# A minibinder interface on a symbiont phosphoribosyltransferase domain

A cysteine sat midway along an exposed strand of the target, a phosphoribosyltransferase domain-containing protein from the Solemya elarraichensis gill symbiont. The starting design, an 83-residue minibinder, paired its second strand with that strand and brought its second helix and tail alongside. All structures and binding outcomes here were predicted, with no affinity measurements behind them.

Target sequence: MESIEMAERLSCELVSQETVYDLVYKLSDQIRTSDFHPDLVVAISRGGFTPARVICDVLGLFNLTSIRVVHYSKAAVHEQQAYVKYPLCMDIAGQRILLVDDVNDTGDTLKIARAHLESLGPTEVRTAVLHEKTCSPVRAEYQACL

Starting binder: HPLRRVDAAAMRGASLPEKAAVLRAAIRQAFRENGIDLLDVDVDLERRRVDLLYRRGDGDPREQRDEVISILQILQGYVNPLN

Modelled complex:
């Protein structure tokens, strides 16, 4: 009944900046060697910015933008635990989109972000992450590490 | 903010246990400043691991978890949550 029953545990790996860049280059190579040629890269704020910026440079892509997904408090919205706070406000109809984040933890962020982009009529949306958790019900098309 | 990101140059020559002690202290201080009740913290720099135990707050536990991760990211850069 003490603090442990009302406590949360978090275990994290510390990832050096050098390792982050190694993971991003590994991720970029997966995308480069695939049959997917994006027209636009969309970073999920904030975690997606670093990998998306490097991916653009490796792939020679000039078009980079971002969206922001946030979570509601559980008491306020039971059905909607995440929503797009800063949506995409440009025309992407018919475009091929690469959606980038750093971690696919629960899948909620990727699911909401992908649905938002898909509602805008792109030809295809693929996702890329640095770390993908096995517990996530959502699978990114590209991942540097499990 | 000199305690936000541990300065690697300032820690040159320190052993891993000394660096871990500095990070533990920084985590405890950051949690105090943000009103999060930290019950236990373990830092193992050889394994590049941080393990936290903190009391659940009044709000959304997922939002609090995101806040905790953000604090670690400010202190150490990119972290990969394992659970």
């Amino acid at each position: 009944m003490e603090s442990i029953e009302m406590a949360e545990r978090l275990s994290c790996e510390l990832v050096s900046q050098e390792t982050v860049y190694d993971l991003v280059y590994k991720l970029s190579d997966q995308i480069r060697t695939s049959d997917f040629h994006p027209d636009l890269v969309v970073a999920i704020s904030r975690g997606g910015f670093t990998p998306a910026r490097v991916i653009c440079d490796v792939l020679g892509l000039f078009n980079l933008t971002s969206i922001r997904v946030v979570h509601y408090s559980k008491a306020a919205v039971h059905e909607q635990q995440a929503y797009v706070k800063y949506p995409l406000c440009m025309d992407i109809a018919g475009q091929r989109i690469l959606l980038v984040d750093d971690v696919n933890d629960t899948g909620d962020t990727l699911k909401i972000a992908r649905a938002h982009l898909e509602s805008l009529g792109p030809t295809e949306v693929r996702t890329a992450v640095l770390h993908e958790k096995t517990c996530s019900p959502v699978r990114a098309e590209y991942q540097a590490c499990l | 903010h000199p305690l936000r990101r541990v300065d690697a140059a300032a820690m040159r020559g320190a052993s891993l246990p000394e660096k871990a002690a500095v990070l533990r202290a920084a985590i405890r201080q950051a949690f105090r400043e943000n009103g999060i009740d930290l019950l236990d913290v373990d830092v193992d720099l050889e394994r590049r691991r941080v393990d936290l135990l903190y009391r659940r707050g009044d709000g959304d536990p997922r939002e609090q978890r995101d806040e905790v991760i953000s604090i670690l990211q400010i202190l150490q850069g990119y972290v990969n949550p394992l659970n």

Each mutant was built on and compared with the incumbent, the best design up to that point. Substitutions always refer to the binder.

## The helices and the paired strand

With R62D, the binder was predicted to bind less avidly. R62, in the second helix, had rested against the target's H71 and formed a salt bridge with its D108. Aspartate kept only the H71 contact, and elsewhere the binder's Y78 and N80 lost their hydrogen bonds to the target's H131 and K133. A short acidic side chain may have fitted poorly here.

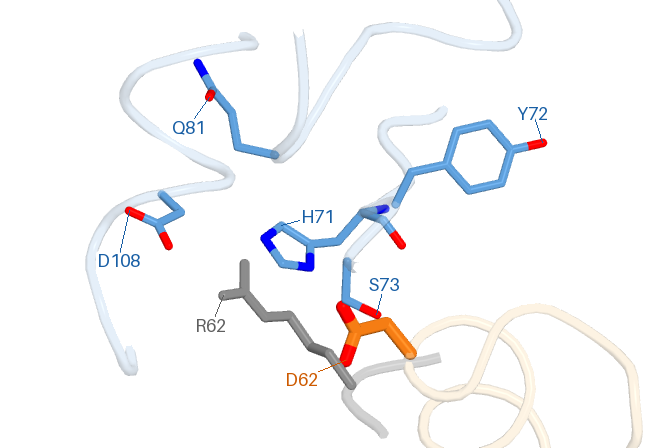
R62D, with the old side chain in gray, the new in orange, and target residues H71, Y72, S73, Q81 and D108 in blue. Dashes in these pictures mark polar contacts in a single prediction; the discussion ignores those that don't recur across predictions.

The computed call for L23F was that binding stayed about flat. L23, in the first helix, only grazed the target's L14, and phenylalanine made no lasting contact. A new salt bridge from the binder's R55 to the target's E2 brought no evident benefit, and the substitution was dropped.

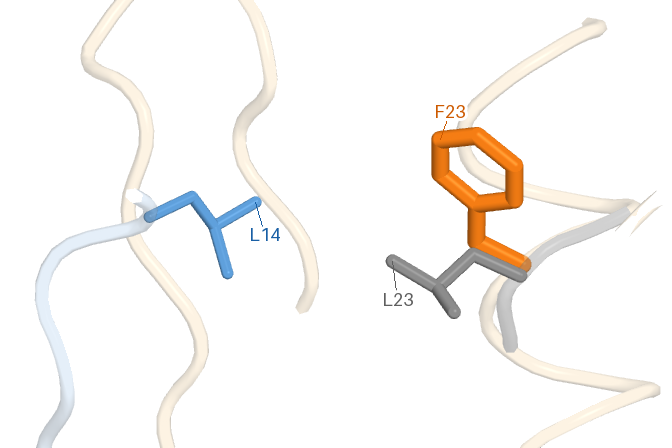
L23F beside the target's L14.

Given L72F, the target was expected to find the binder an essentially unchanged partner. L72, in the second helix, lay against the target's C12, and the larger ring reached its L14 too. The binder's Y78 lost its backbone hydrogen bond to the target's V15, perhaps offsetting the extra packing. The starting design remained the incumbent.

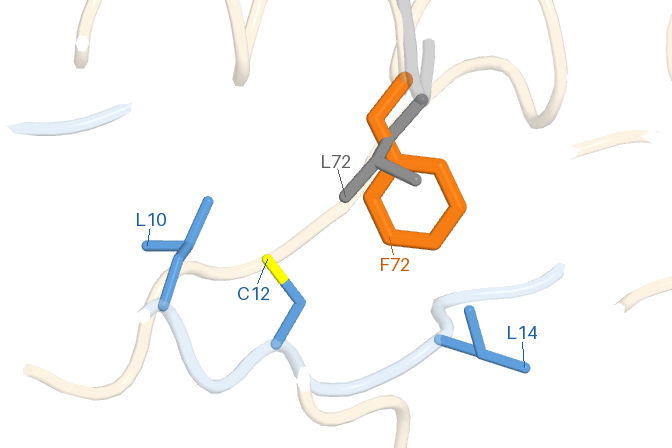
L72F with target residues L10, C12 and L14.

With L52Q, modelled binding was far weaker. L52, in the second strand, had paired backbone to backbone with the target's L10, and the mutant could not be placed reliably on the target. Glutamine can make the same backbone bond, so the leucine side chain may have supplied hydrophobic support that held the strand in position.

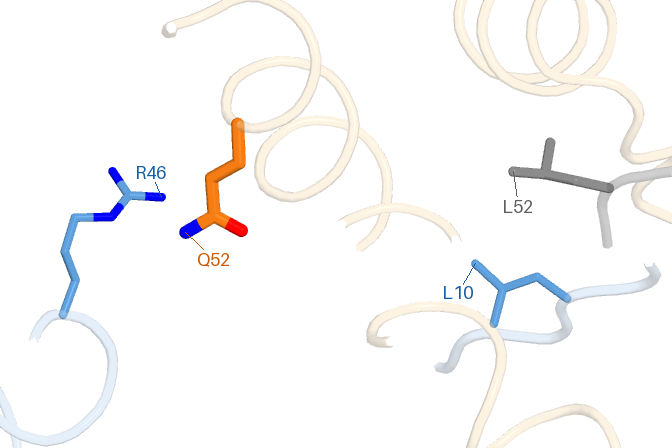
L52Q laid onto the earlier design's pose, with the target's L10 and R46.

## The second helix and the loops

For Q76W, predicted binding went up. Q76, in the second helix, had leaned on the target's L14. Tryptophan covered both L14 and V15 and hydrogen-bonded to the V15 backbone, plausibly suiting this patch by combining a broad nonpolar face with a donor. The binder's V50 and P81 also settled against the target's C12, although its R48 lost a hydrogen bond to the target's L14 backbone. This mutant became the incumbent.

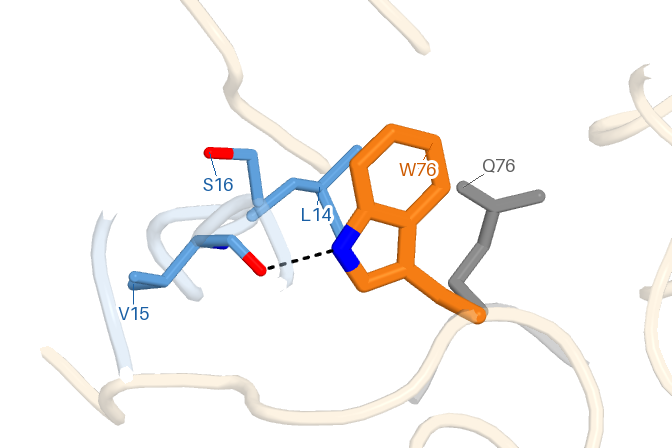
Q76W with target residues L14, V15 and S16.

R62D, now alongside W76, was predicted to give the target a looser partner. Arginine had packed and hydrogen-bonded with the target's H71 and formed a salt bridge with its D108, whereas aspartate merely brushed its Y72 and S73. The binder's V50 and Y78 also lost contacts. Aspartate may have been too short to engage H71 dependably, and R62 stayed.

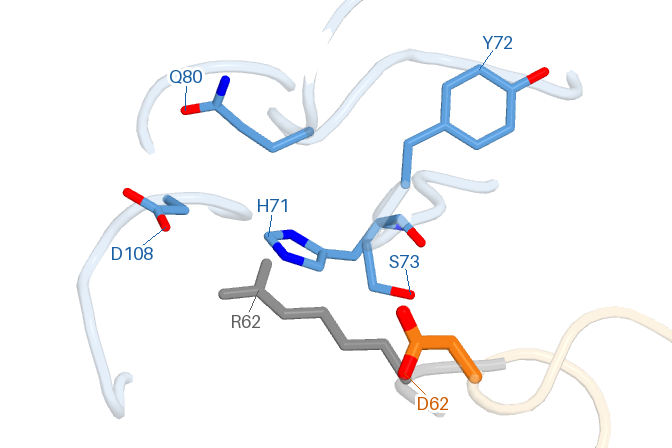
R62D with target residues H71, Y72, S73, Q80 and D108.

With L82M, the binder was expected to bind much as before. In the tail, methionine reproduced leucine's backbone bond to the target's S11 and its packing along S11, C12 and E13. The two hydrophobic side chains appeared interchangeable, and the incumbent was kept.

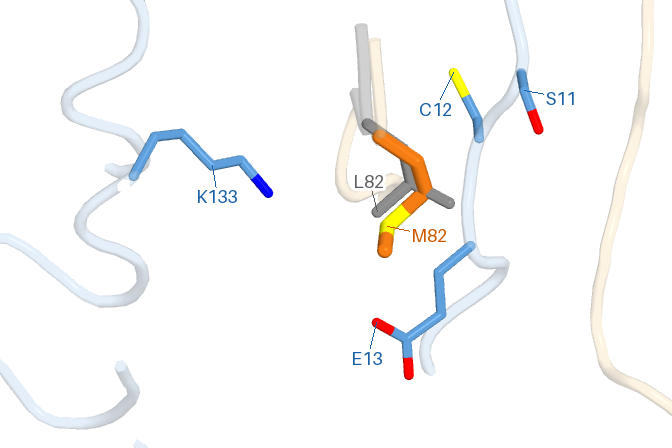
L82M with target residues S11, C12, E13 and K133.

The call for R48H, D60N and L82I together was a rise in predicted binding. In the second strand, H48 kept the backbone pairing with the target's L14 but gave up arginine's packing there. I82 kept its bond and packing with the target's S11 while withdrawing from C12 and E13.

The main new contacts were in the loop before the second helix. D60 had hardly reached the target, but N60 hydrogen-bonded to the backbone of the target's Y72 and S73 and nestled against both and A75. An amide can donate hydrogen bonds where a carboxylate cannot, which may have helped, but no substitution could be credited individually. All three were carried forward.

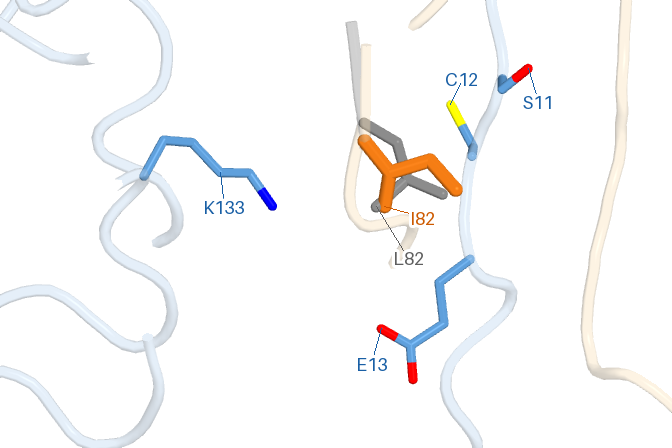
L82I with target residues S11, C12, E13 and K133.

## Around the target's cysteine

Introduced into this incumbent, L72F was predicted to make a looser partner. The ring again added the target's L14 to leucine's contact with C12. This time the binder's V50 came away from C12, and its Q73 lost a hydrogen bond to the target's R46. A substitution tolerated earlier was rejected here, possibly because W76 now shared the space over L14.

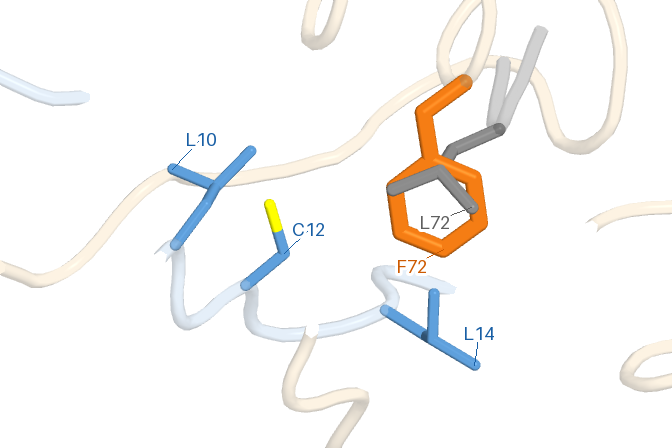
L72F with target residues L10, C12 and L14.

With V50S, the binder was modelled as binding less avidly. V50, in the second strand, paired with the backbone of the target's C12 and packed on both C12 and L14. Serine kept the pairing and the L14 contact but lost the C12 packing, and the binder's Q73 let go of the target's R46. A small polar group was probably poor cover for this nonpolar patch.

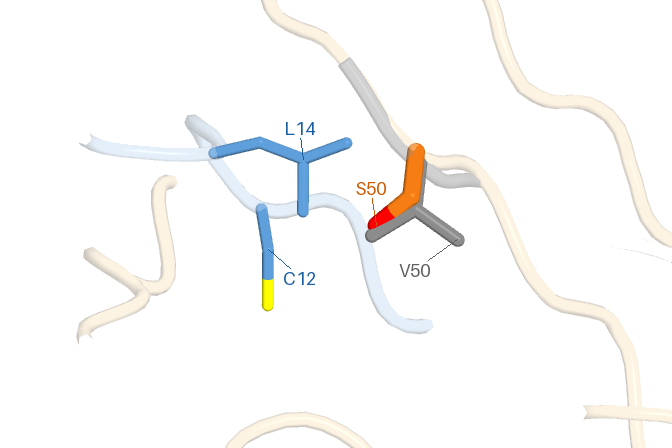
V50S with the target's C12 and L14.

For R49L, predicted binding fell sharply. In the incumbent, this second-strand arginine only skimmed the target's S11, C12 and L14, yet the leucine mutant yielded no dependable complex. Such light contacts did not explain the size of the loss.

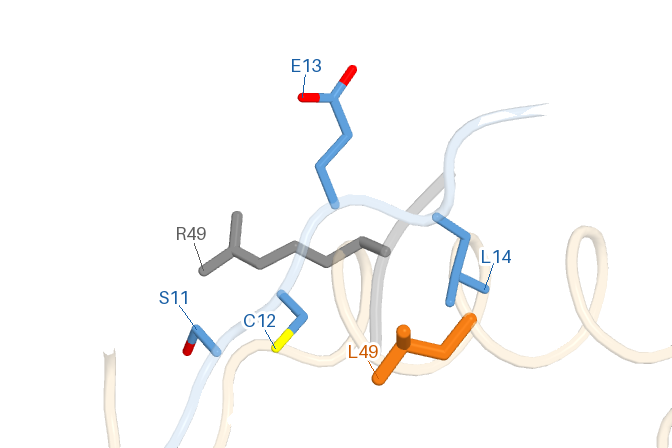
R49L laid onto the earlier design's pose, with target residues S11, C12, E13 and L14.

With L23S, V50A and N60M combined, the target was expected to find a far looser partner. S23 lost leucine's marginal touch on the target's L14, and A50 kept its backbone pairing but no longer packed on C12 or L14. M60 lay against the target's S73 and Q80 without asparagine's hydrogen bonds. In the binder's second helix, R62, V68 and L72 also lost contacts. Several areas had loosened at once, so the blame could not be divided.

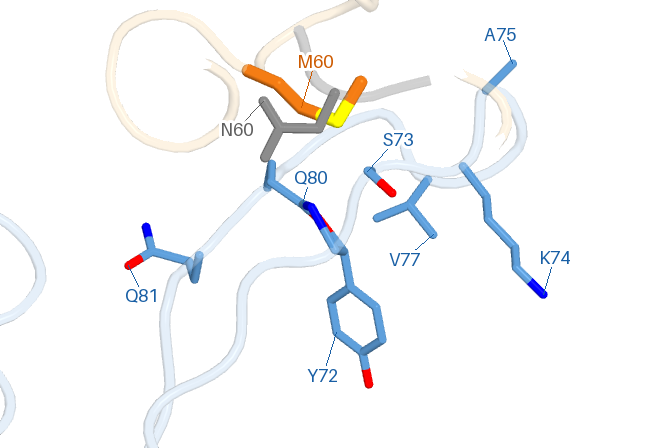
N60M with target residues Y72, S73, K74, A75, V77, Q80 and Q81.

## The tail and the loops

With N80D, the binder was predicted to bind far less avidly. N80, in the third strand, had hydrogen-bonded to the target's E13 and K133 and rested on its H131. Aspartate kept the backbone pairing with E13 and gained a salt bridge to K133 and a hydrogen bond to H131, but set a negative charge beside E13. Repulsion may have outweighed those gains, and the binder's V50, N60 and R62 lost contacts as well.

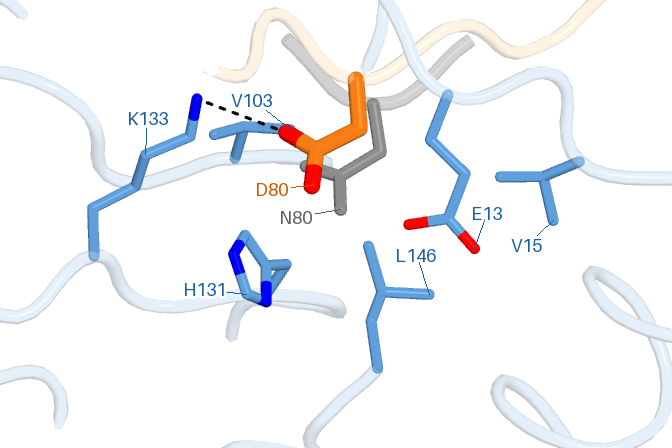
N80D with target residues E13, V15, V103, H131, K133 and L146.

The computed call for L45N was that binding went down. This loop leucine had scarcely met the target's L14, and asparagine made no stable contact. The binder's R62 also slipped off the target's H71, but these small changes offered no clear explanation.

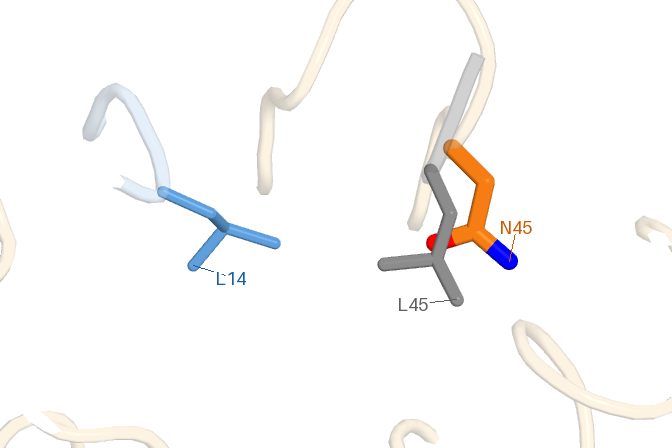
L45N beside the target's L14.

Y78V was predicted to leave the target with a much looser partner. From the loop after the second helix, Y78 filled a pocket lined by the target's V15, V20, D102, V103, L130 and H131, hydrogen-bonding to H131 and the D102 backbone. Valine kept the backbone pairing with V15 and touched V15, V20 and L130, but apparently lacked the reach and polarity to engage the rest.

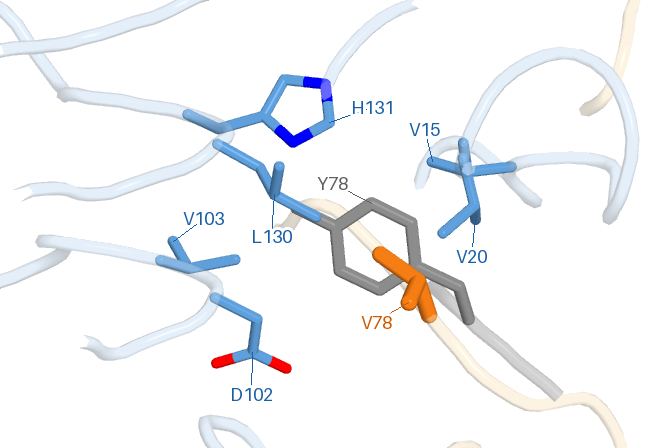
Y78V with target residues V15, V20, D102, V103, L130 and H131.

With Y78F, modelled binding was weaker. Removing just the hydroxyl cost the hydrogen bonds to the target's D102 and H131. The backbone stayed paired with the target's V15, but the ring now lay against its V20 and T50. The hydroxyl thus seemed to seat the ring in the pocket, while the milder loss than with valine suggested that bulk counted too. Y78 was retained.

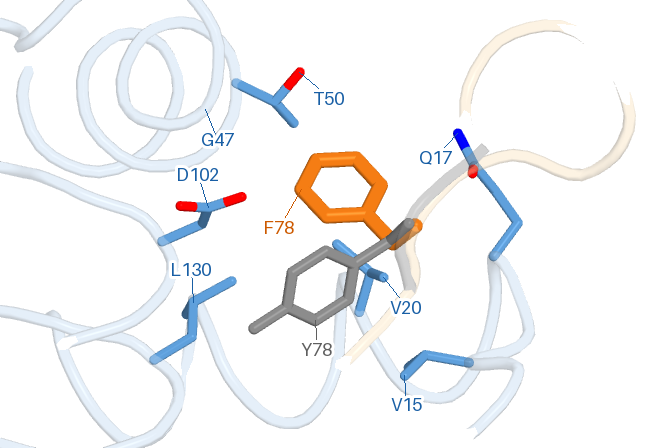
Y78F with target residues V15, Q17, V20, G47, T50, D102 and L130.

## The paired strand and the second helix

For V50W, predicted binding was down. Like serine, tryptophan kept the backbone pairing and the contact with the target's L14 but lost the packing on its C12. The binder's V68, L72 and Q73 also parted from the target's L10, C12 and R46, respectively, as though the ring had wedged the helix away. Valine appeared to have both the size and the nonpolar character for this spot.

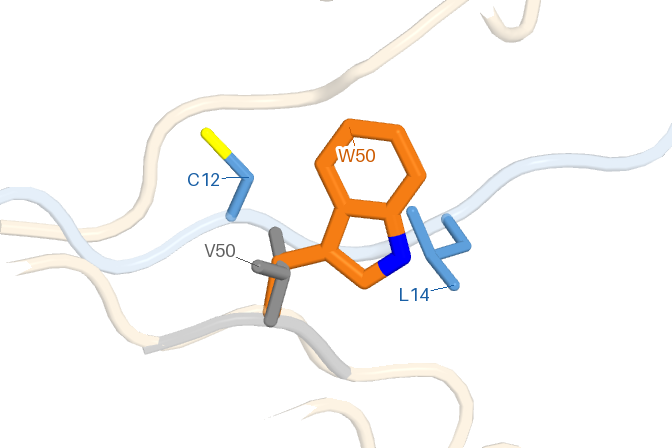
V50W with the target's C12 and L14.

Given R62E, the target was expected to find the binder a tighter partner. Glutamate kept the packing on the target's H71 while giving up arginine's contact with T106 and salt bridge to D108, and the binder's N60 gained contact with the target's K74. Loss of that bridge was therefore unlikely to be the whole explanation for the R62D results. Glutamate's extra length may have suited H71 better than aspartate, though the contacts left its advantage over arginine unclear. R62E was kept.

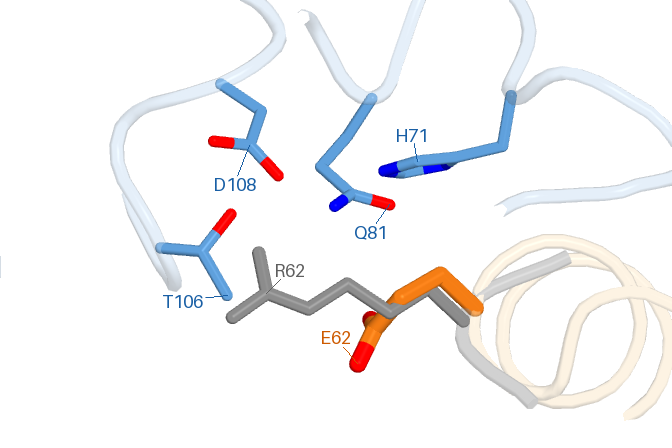
R62E with target residues H71, Q81, T106 and D108.

## The interface as a whole

The best design carried R48H, D60N, R62E, Q76W and L82I. It had a confidently modelled interface and was predicted to bind far better than the starting design.

Final binder: HPLRRVDAAAMRGASLPEKAAVLRAAIRQAFRENGIDLLDVDVDLERHRVDLLYRRGDGNPEEQRDEVISILQILWGYVNPIN

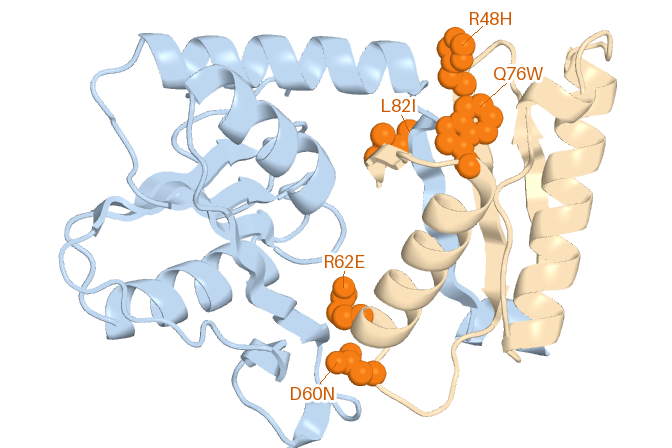
The final complex, with the target in pale blue, the binder in pale orange, and side chains that differ from the start as orange spheres.

The predictions favored a binder whose residues 48 to 56 paired along the target from L14 to M6, with its tail bonding to the same stretch. Around the target's L10, C12 and L14, they favored moderately sized hydrophobic side chains: valine at binder position 50 and leucine at 52 and 72. Larger rings suited binder position 76, where tryptophan covered the target's L14 and bonded to its V15 backbone, and 78, where tyrosine's ring and hydroxyl engaged the pocket by the target's D102 and H131.

At the polar edges, the predictions favored a neutral amide at binder position 80 and glutamate at 62. Asparagine at 60 bonded to the target's loop, though its benefit was never isolated. They disfavored aspartate at 62 or 80, serine or tryptophan at 50, glutamine at 52, and any trimming of Y78. The binder's L45 and R49 were also best left alone, despite their sparse contacts with the target.